Substitutions in a minibinder for a cyanobacterial DUF4351 protein

The target is a DUF4351 domain-containing protein from Cyanophyceae.

Target sequence: MKMISGFVDTYLRLNAEEEQLFKAEIARFEPVKQEEVMEIVTNWMQEGIERGKLEGKLEGKLEGEFAIISRQLNRRIGLVTPELQERLKQLSTMQLEDLAEALFDFSSMDDLLTWLNGLQRLD

Starting binder: SKLMLIFAIIYVIVKLKFTIKRHQNSKDPKMKKLVKKMKSLRKDLISVKAEAEKATSAGRVEYLQRKFFKLLMETVATLKQVSEVVKRLN

Every structure and binding outcome here is a prediction from modelled target–binder complexes, with nothing measured.

Q: What does Lys15Glu do in the binder's first helix?

A: Predicted binding is much weaker, and the variant has no reliable docked position. Lys15 packs against target Leu12 and Leu14, hydrogen-bonds to the Arg13 backbone and forms a salt bridge with Glu18. Glutamate cannot donate that hydrogen bond and would probably repel Glu18. The starting binder remains the template, the best design so far, on which each variant is built and judged.

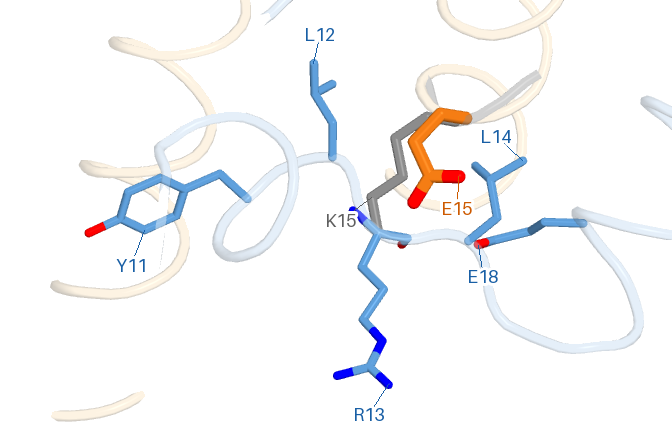
Lys15Glu laid onto the earlier design's pose near target Leu12, Arg13, Leu14 and Glu18, with the old side chain gray, the new one orange and target residues blue. Here and below, any dashes link polar atoms that lie close in one sampled model; the text follows the consensus of the predictions, so the two can differ.

Q: What about Leu5Glu+Lys80Arg, in the first and third helices?

A: Predicted affinity is about the same, so the template stays. Glu5 rests on target Trp44 as leucine does, and Arg80 takes over lysine's packing on target Tyr11. Both have carbon stems that can lie against a ring.

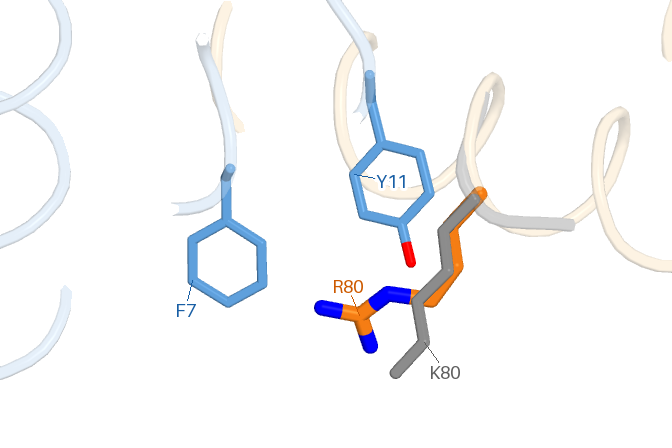
Lys80Arg beside target Phe7 and Tyr11.

Q: How does Leu79Arg fare in the third helix?

A: The modelled interaction holds roughly steady, and the substitution is not kept. Leucine's packing on target Tyr11 and Leu12 gives way to a hydrogen bond with the backbone of that tyrosine, apparently an even trade.

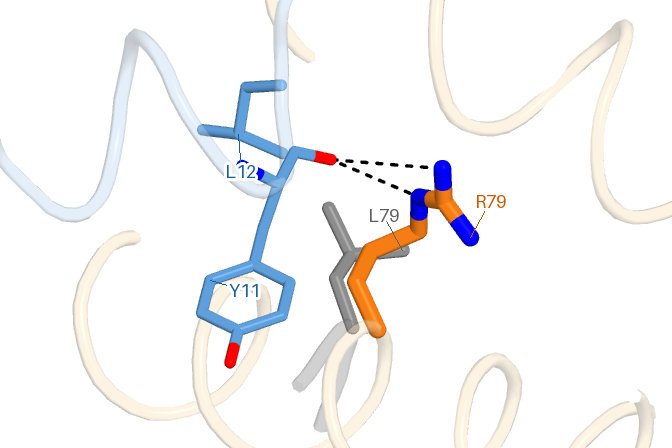
Leu79Arg with target Tyr11 and Leu12.

Q: And Leu3Tyr+Leu79Arg?

A: Predicted affinity is far lower, with no dependable model of the complex. Since Arg79 alone is tolerated, suspicion falls on Tyr3 or the combination. Binder Leu3 packs on target Phe29, where a larger ring with a polar tip may fit poorly.

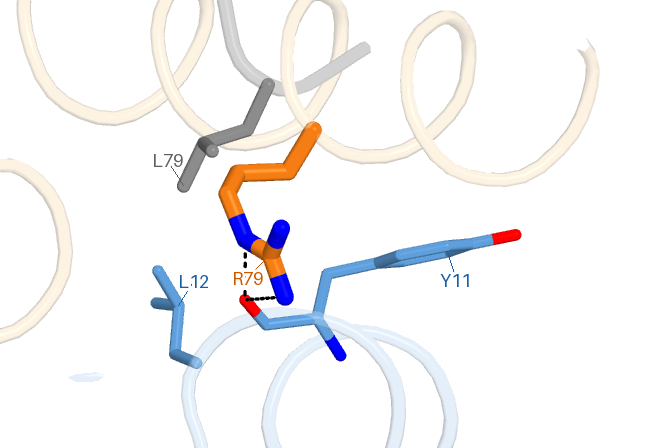
Leu79Arg, from the double variant, with target Tyr11 and Leu12.

Q: What happens with Tyr11Gln in the binder's first helix?

A: Predicted binding is weaker. The binder's tyrosine hydrogen-bonds to the backbone of target Leu12 and packs among Leu12, Leu14, Phe22, Thr42 and Met45. Glutamine keeps the hydrogen bond but loses the packing on Leu12 and Thr42, suggesting that this largely hydrophobic pocket prefers a broad ring.

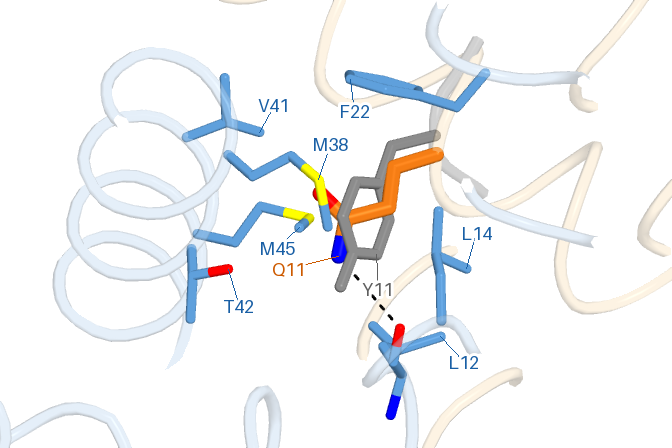
Tyr11Gln among target Leu12, Leu14, Phe22, Thr42 and Met45.

Q: What is the effect of Lys80Leu?

A: The modelled interaction gets much weaker, and the binder's placement becomes uncertain. Lysine and arginine both pack on target Tyr11 from here, so length or positive charge may matter, and leucine lacks both.

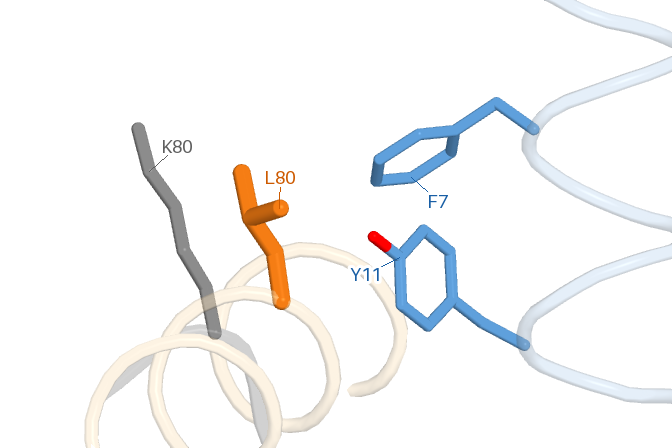
Lys80Leu near target Phe7 and Tyr11.

Q: How does the first helix respond to Ala8Val+Lys15Phe?

A: Predicted affinity drops sharply, and no convincing complex emerges. Valine adds bulk where Ala8 meets target Trp44 and Met45, while phenylalanine cannot reproduce lysine's bonds to the Arg13 backbone and Glu18. The latter is a plausible cause, though this variant cannot separate the two.

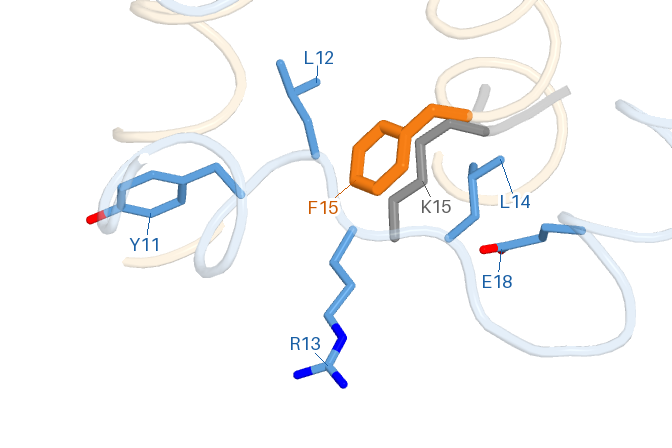
Lys15Phe beside target Leu12, Arg13, Leu14 and Glu18.

Q: What does Lys15Ile do?

A: Predicted binding is much weaker. Isoleucine still packs on target Leu12 and Leu14, but the hydrogen bond to Arg13 and the salt bridge to Glu18 disappear, and some packing shifts elsewhere. Hydrophobic contact seems unable to replace lysine's charged tip.

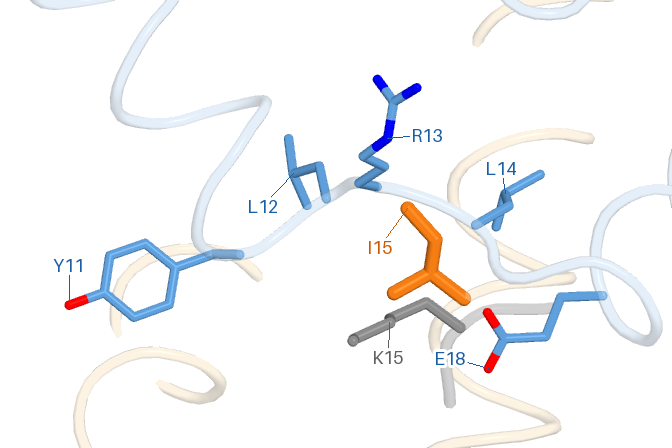
Lys15Ile against target Leu12 and Leu14, near Arg13 and Glu18.

Q: What comes of Gln65Glu in the third helix?

A: Predicted affinity is essentially unchanged, and the template stands. The two side chains have nearly the same shape and both lie against target Trp44, which seems indifferent to the added charge.

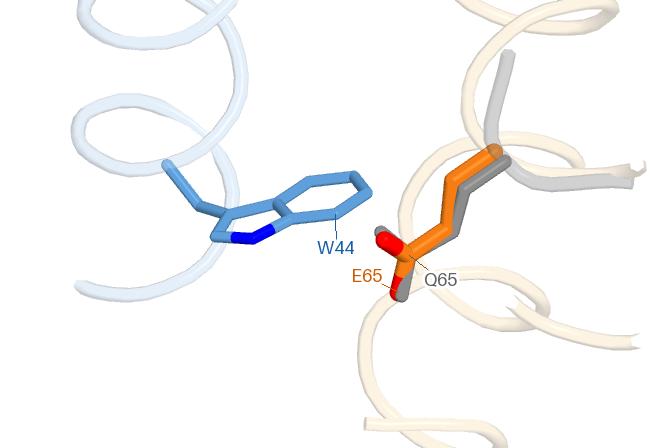
Gln65Glu next to target Trp44.

Q: One helical turn along, what does Phe69Asn do?

A: The modelled interaction stays about level, so Phe69 is retained. Its ring covers target Trp44, Met45 and Gly48, whereas asparagine reaches only Gly48. Binder Val76 picks up target Tyr11, but the contacts do not clearly explain why losing the ring costs so little.

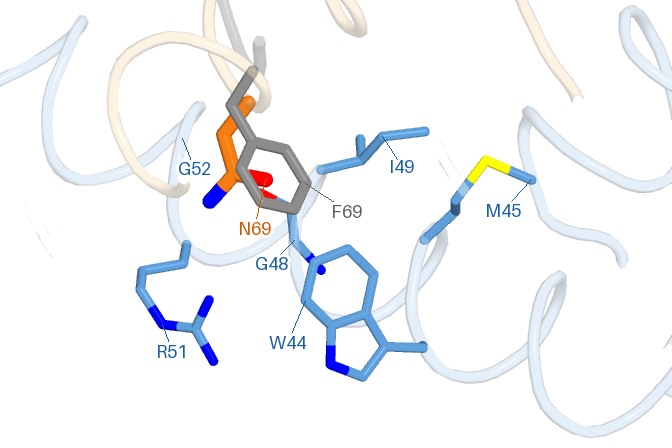
Phe69Asn near target Trp44, Met45 and Gly48.

Q: What happens with Tyr11Trp+Tyr63Phe?

A: Predicted binding is stronger, and this variant becomes the template. Binder Trp11 keeps the hydrogen bond to the target Leu12 backbone and the packing on Leu14, Phe22, Thr42 and Met45. It gives up packing on Leu12 but reaches Met38. Position 63, in the third helix, has no steady target contact either way. Better filling of the pocket is a reasonable explanation, although neither substitution is tried alone.

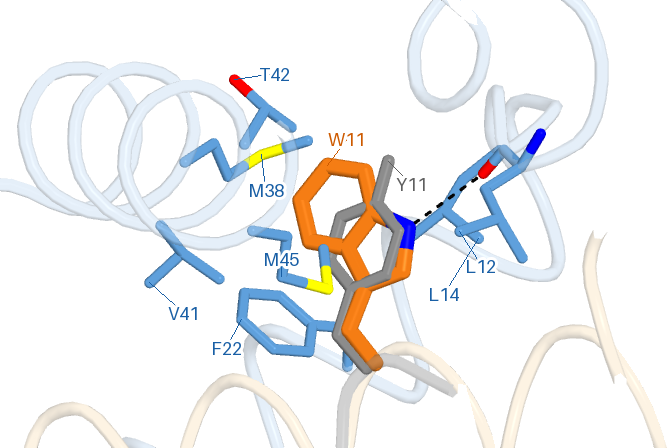
Tyr11Trp among target Leu12, Leu14, Phe22, Met38, Thr42 and Met45.

Q: How does Phe7Leu, in the binder's first helix, compare with this template?

A: Predicted affinity is similar, and the substitution is left behind. Leucine keeps the ring's contacts with target Ile26, Phe29 and Val41, losing Val37. A somewhat smaller hydrophobic side chain appears sufficient for this patch.

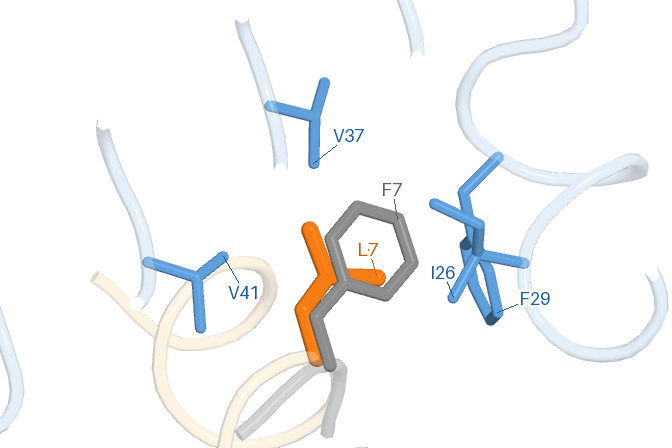
Phe7Leu with target Ile26, Phe29, Val37 and Val41.

Q: What about Leu3Ile+Lys17Asn, both in the first helix?

A: The modelled interaction gets far weaker. Ile3 still packs on target Phe29, and Asn17 loses only a glancing contact with Leu21, so the contacts leave the drop unexplained. Both new residues favor helices less than those they replace, which could contribute.

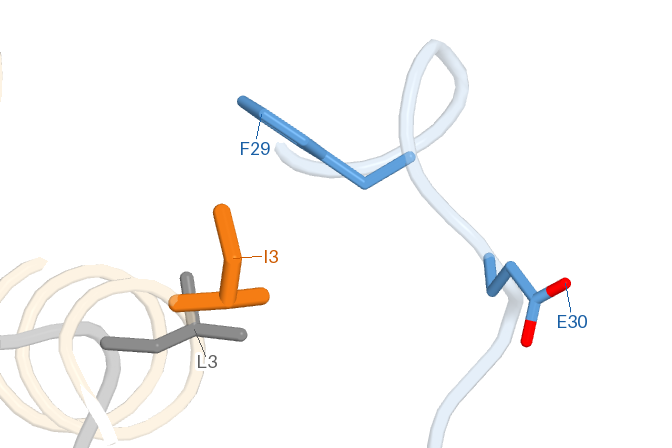
Leu3Ile near target Phe29 and Glu30.

Q: What does Leu3Glu+Ala8Gly do?

A: Predicted affinity is much lower. Glu3 loses the packing on target Phe29 and may bring a negative charge near Glu30. Gly8 only grazes target Val41, Trp44 and Met45, and binder Phe69 loses contact with Met45. This variant alone cannot assign the cost to either substitution.

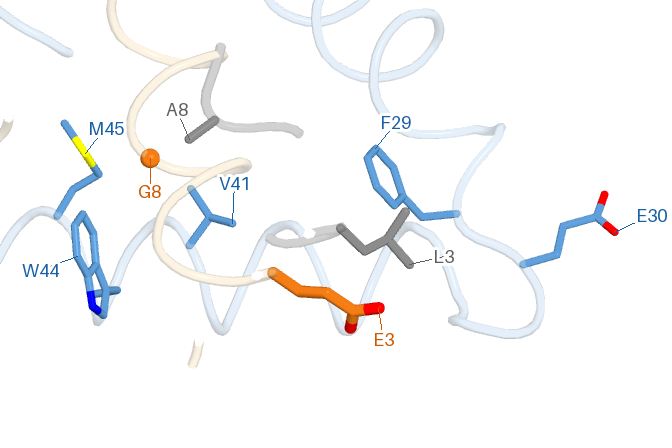
Leu3Glu and Ala8Gly with target Phe29, Glu30, Val41, Trp44 and Met45.

Q: How does Lys15Met+Arg22Lys fare?

A: Predicted binding weakens greatly, leaving no trustworthy docked arrangement. In the template, both first-helix residues form salt bridges with target Glu18. Lys22 preserves a positive charge, while Met15 resembles lysine in shape but is neutral. Losing Lys15's charge would fit the earlier variants, though position 22 may contribute.

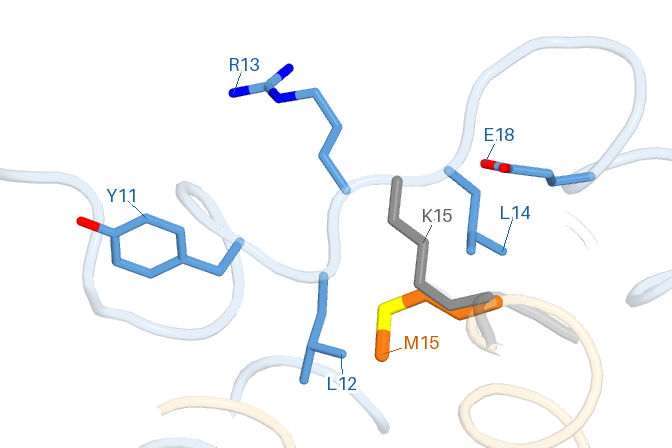
Lys15Met laid onto the earlier design's pose, near target Leu12, Arg13, Leu14 and Glu18.

Q: What results from Ala8Met+Leu72Val?

A: The modelled interaction is about as strong as before, and the template stays. Met8 packs on target Val41, Trp44 and Met45, while the shorter Val72, in the third helix, keeps Ile49 but loses Met45. Binder Leu5, Gln65 and Phe68 all lose contact with Trp44, so gains and losses may cancel.

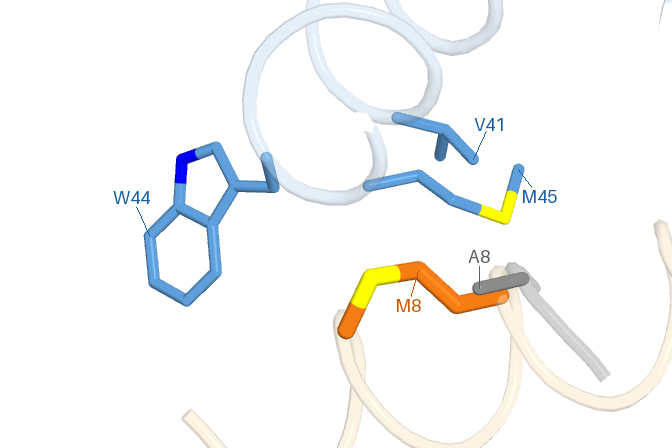
Ala8Met against target Val41, Trp44 and Met45.

Q: What is the effect of Leu5Lys?

A: Predicted affinity falls steeply, and the binding position is no longer well defined. Binder Leu5 packs on target Trp44. Glutamate is tolerated here in an earlier double variant, so lost hydrophobicity is an incomplete explanation. Another positive charge may suit this lysine-rich binder poorly, but the contacts do not settle it.

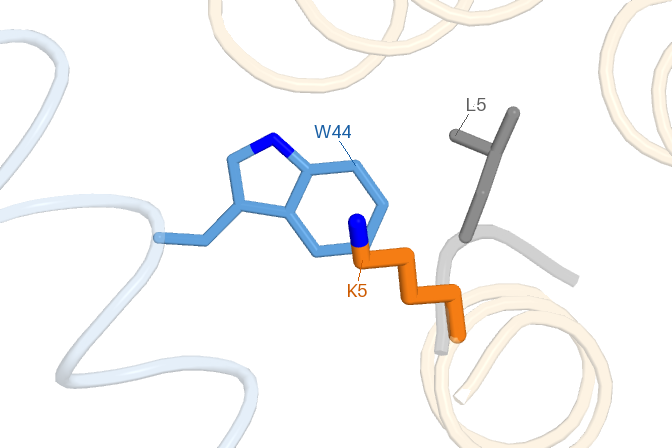
Leu5Lys beside target Trp44.

Q: What does Ala8Gly do on its own?

A: The modelled interaction gets stronger, and this variant becomes the template. Alanine's packing on target Trp44 and Met45 becomes a light touch on those residues and Val41. The contacts do not explain the gain, and simple crowding is doubtful because methionine is accommodated alongside Leu72Val. The result does point to Glu3 as the likely liability in Leu3Glu+Ala8Gly.

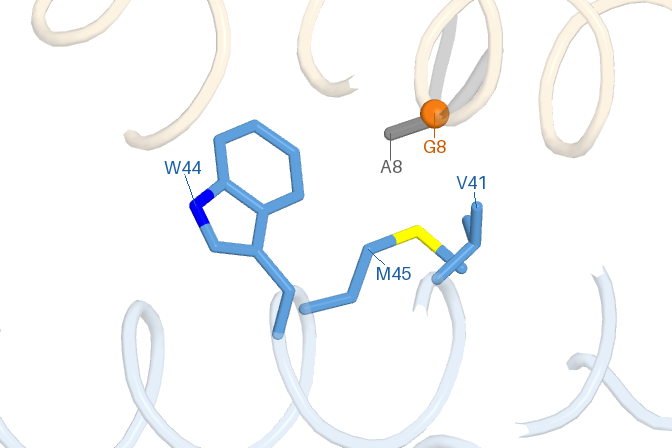
Ala8Gly facing target Val41, Trp44 and Met45.

Q: What happens with Phe18Trp in the first helix?

A: Predicted binding is weaker, so Phe18 stays. Its ring packs on target Glu17, Glu18 and Leu21. Tryptophan keeps the glutamates but loses Leu21, and binder Leu79 loses target Leu12. The larger ring may sit less well on this mostly polar surface.

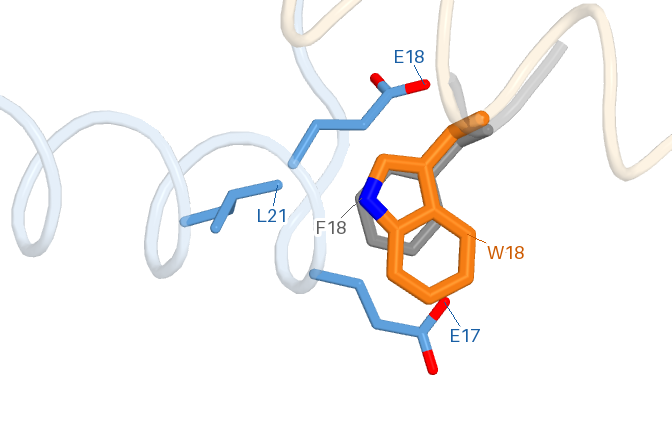
Phe18Trp with target Glu17, Glu18 and Leu21.

The best design overall carries Ala8Gly+Tyr11Trp+Tyr63Phe. Its modelled complex is confident, and its predicted binding is much stronger than the starting binder's.

Final binder: SKLMLIFGIIWVIVKLKFTIKRHQNSKDPKMKKLVKKMKSLRKDLISVKAEAEKATSAGRVEFLQRKFFKLLMETVATLKQVSEVVKRLN

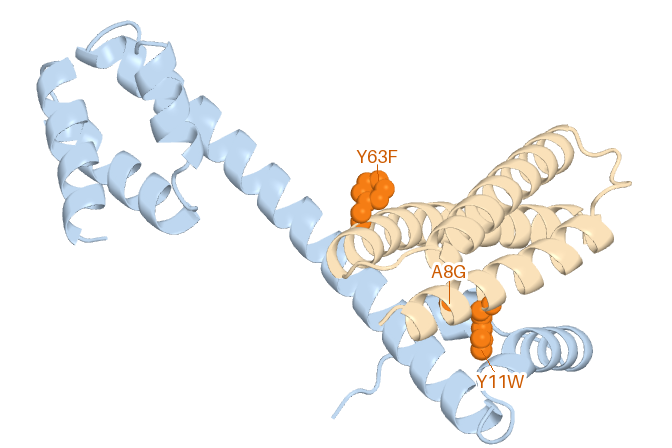
The final complex, with the target pale blue, the binder pale orange and the side chains that differ from the start as orange spheres.

The predictions favor a binder that lays a largely hydrophobic helix along the target and anchors it with positive charge. Binder position 11 suits a large aromatic that can also donate a hydrogen bond, with tryptophan reaching target Phe22, Met38 and Met45 in the best design. Position 15 favors lysine, linking the target's Arg13 backbone and Glu18, with binder Arg22 also pairing with Glu18. Leucine at 3 and phenylalanine or leucine at 7 cover target Phe29, while glycine is preferred at 8 and phenylalanine at 18. In the third helix, position 80 favors lysine or arginine against target Tyr11, and positions 65, 69 and 79 tolerate the polar replacements tried.

The predictions disfavor neutral or acidic residues at binder position 15, glutamine at 11, lysine at 5, tryptophan at 18 and leucine at 80. Replacing Leu3 also looks risky, although that evidence comes only from paired substitutions.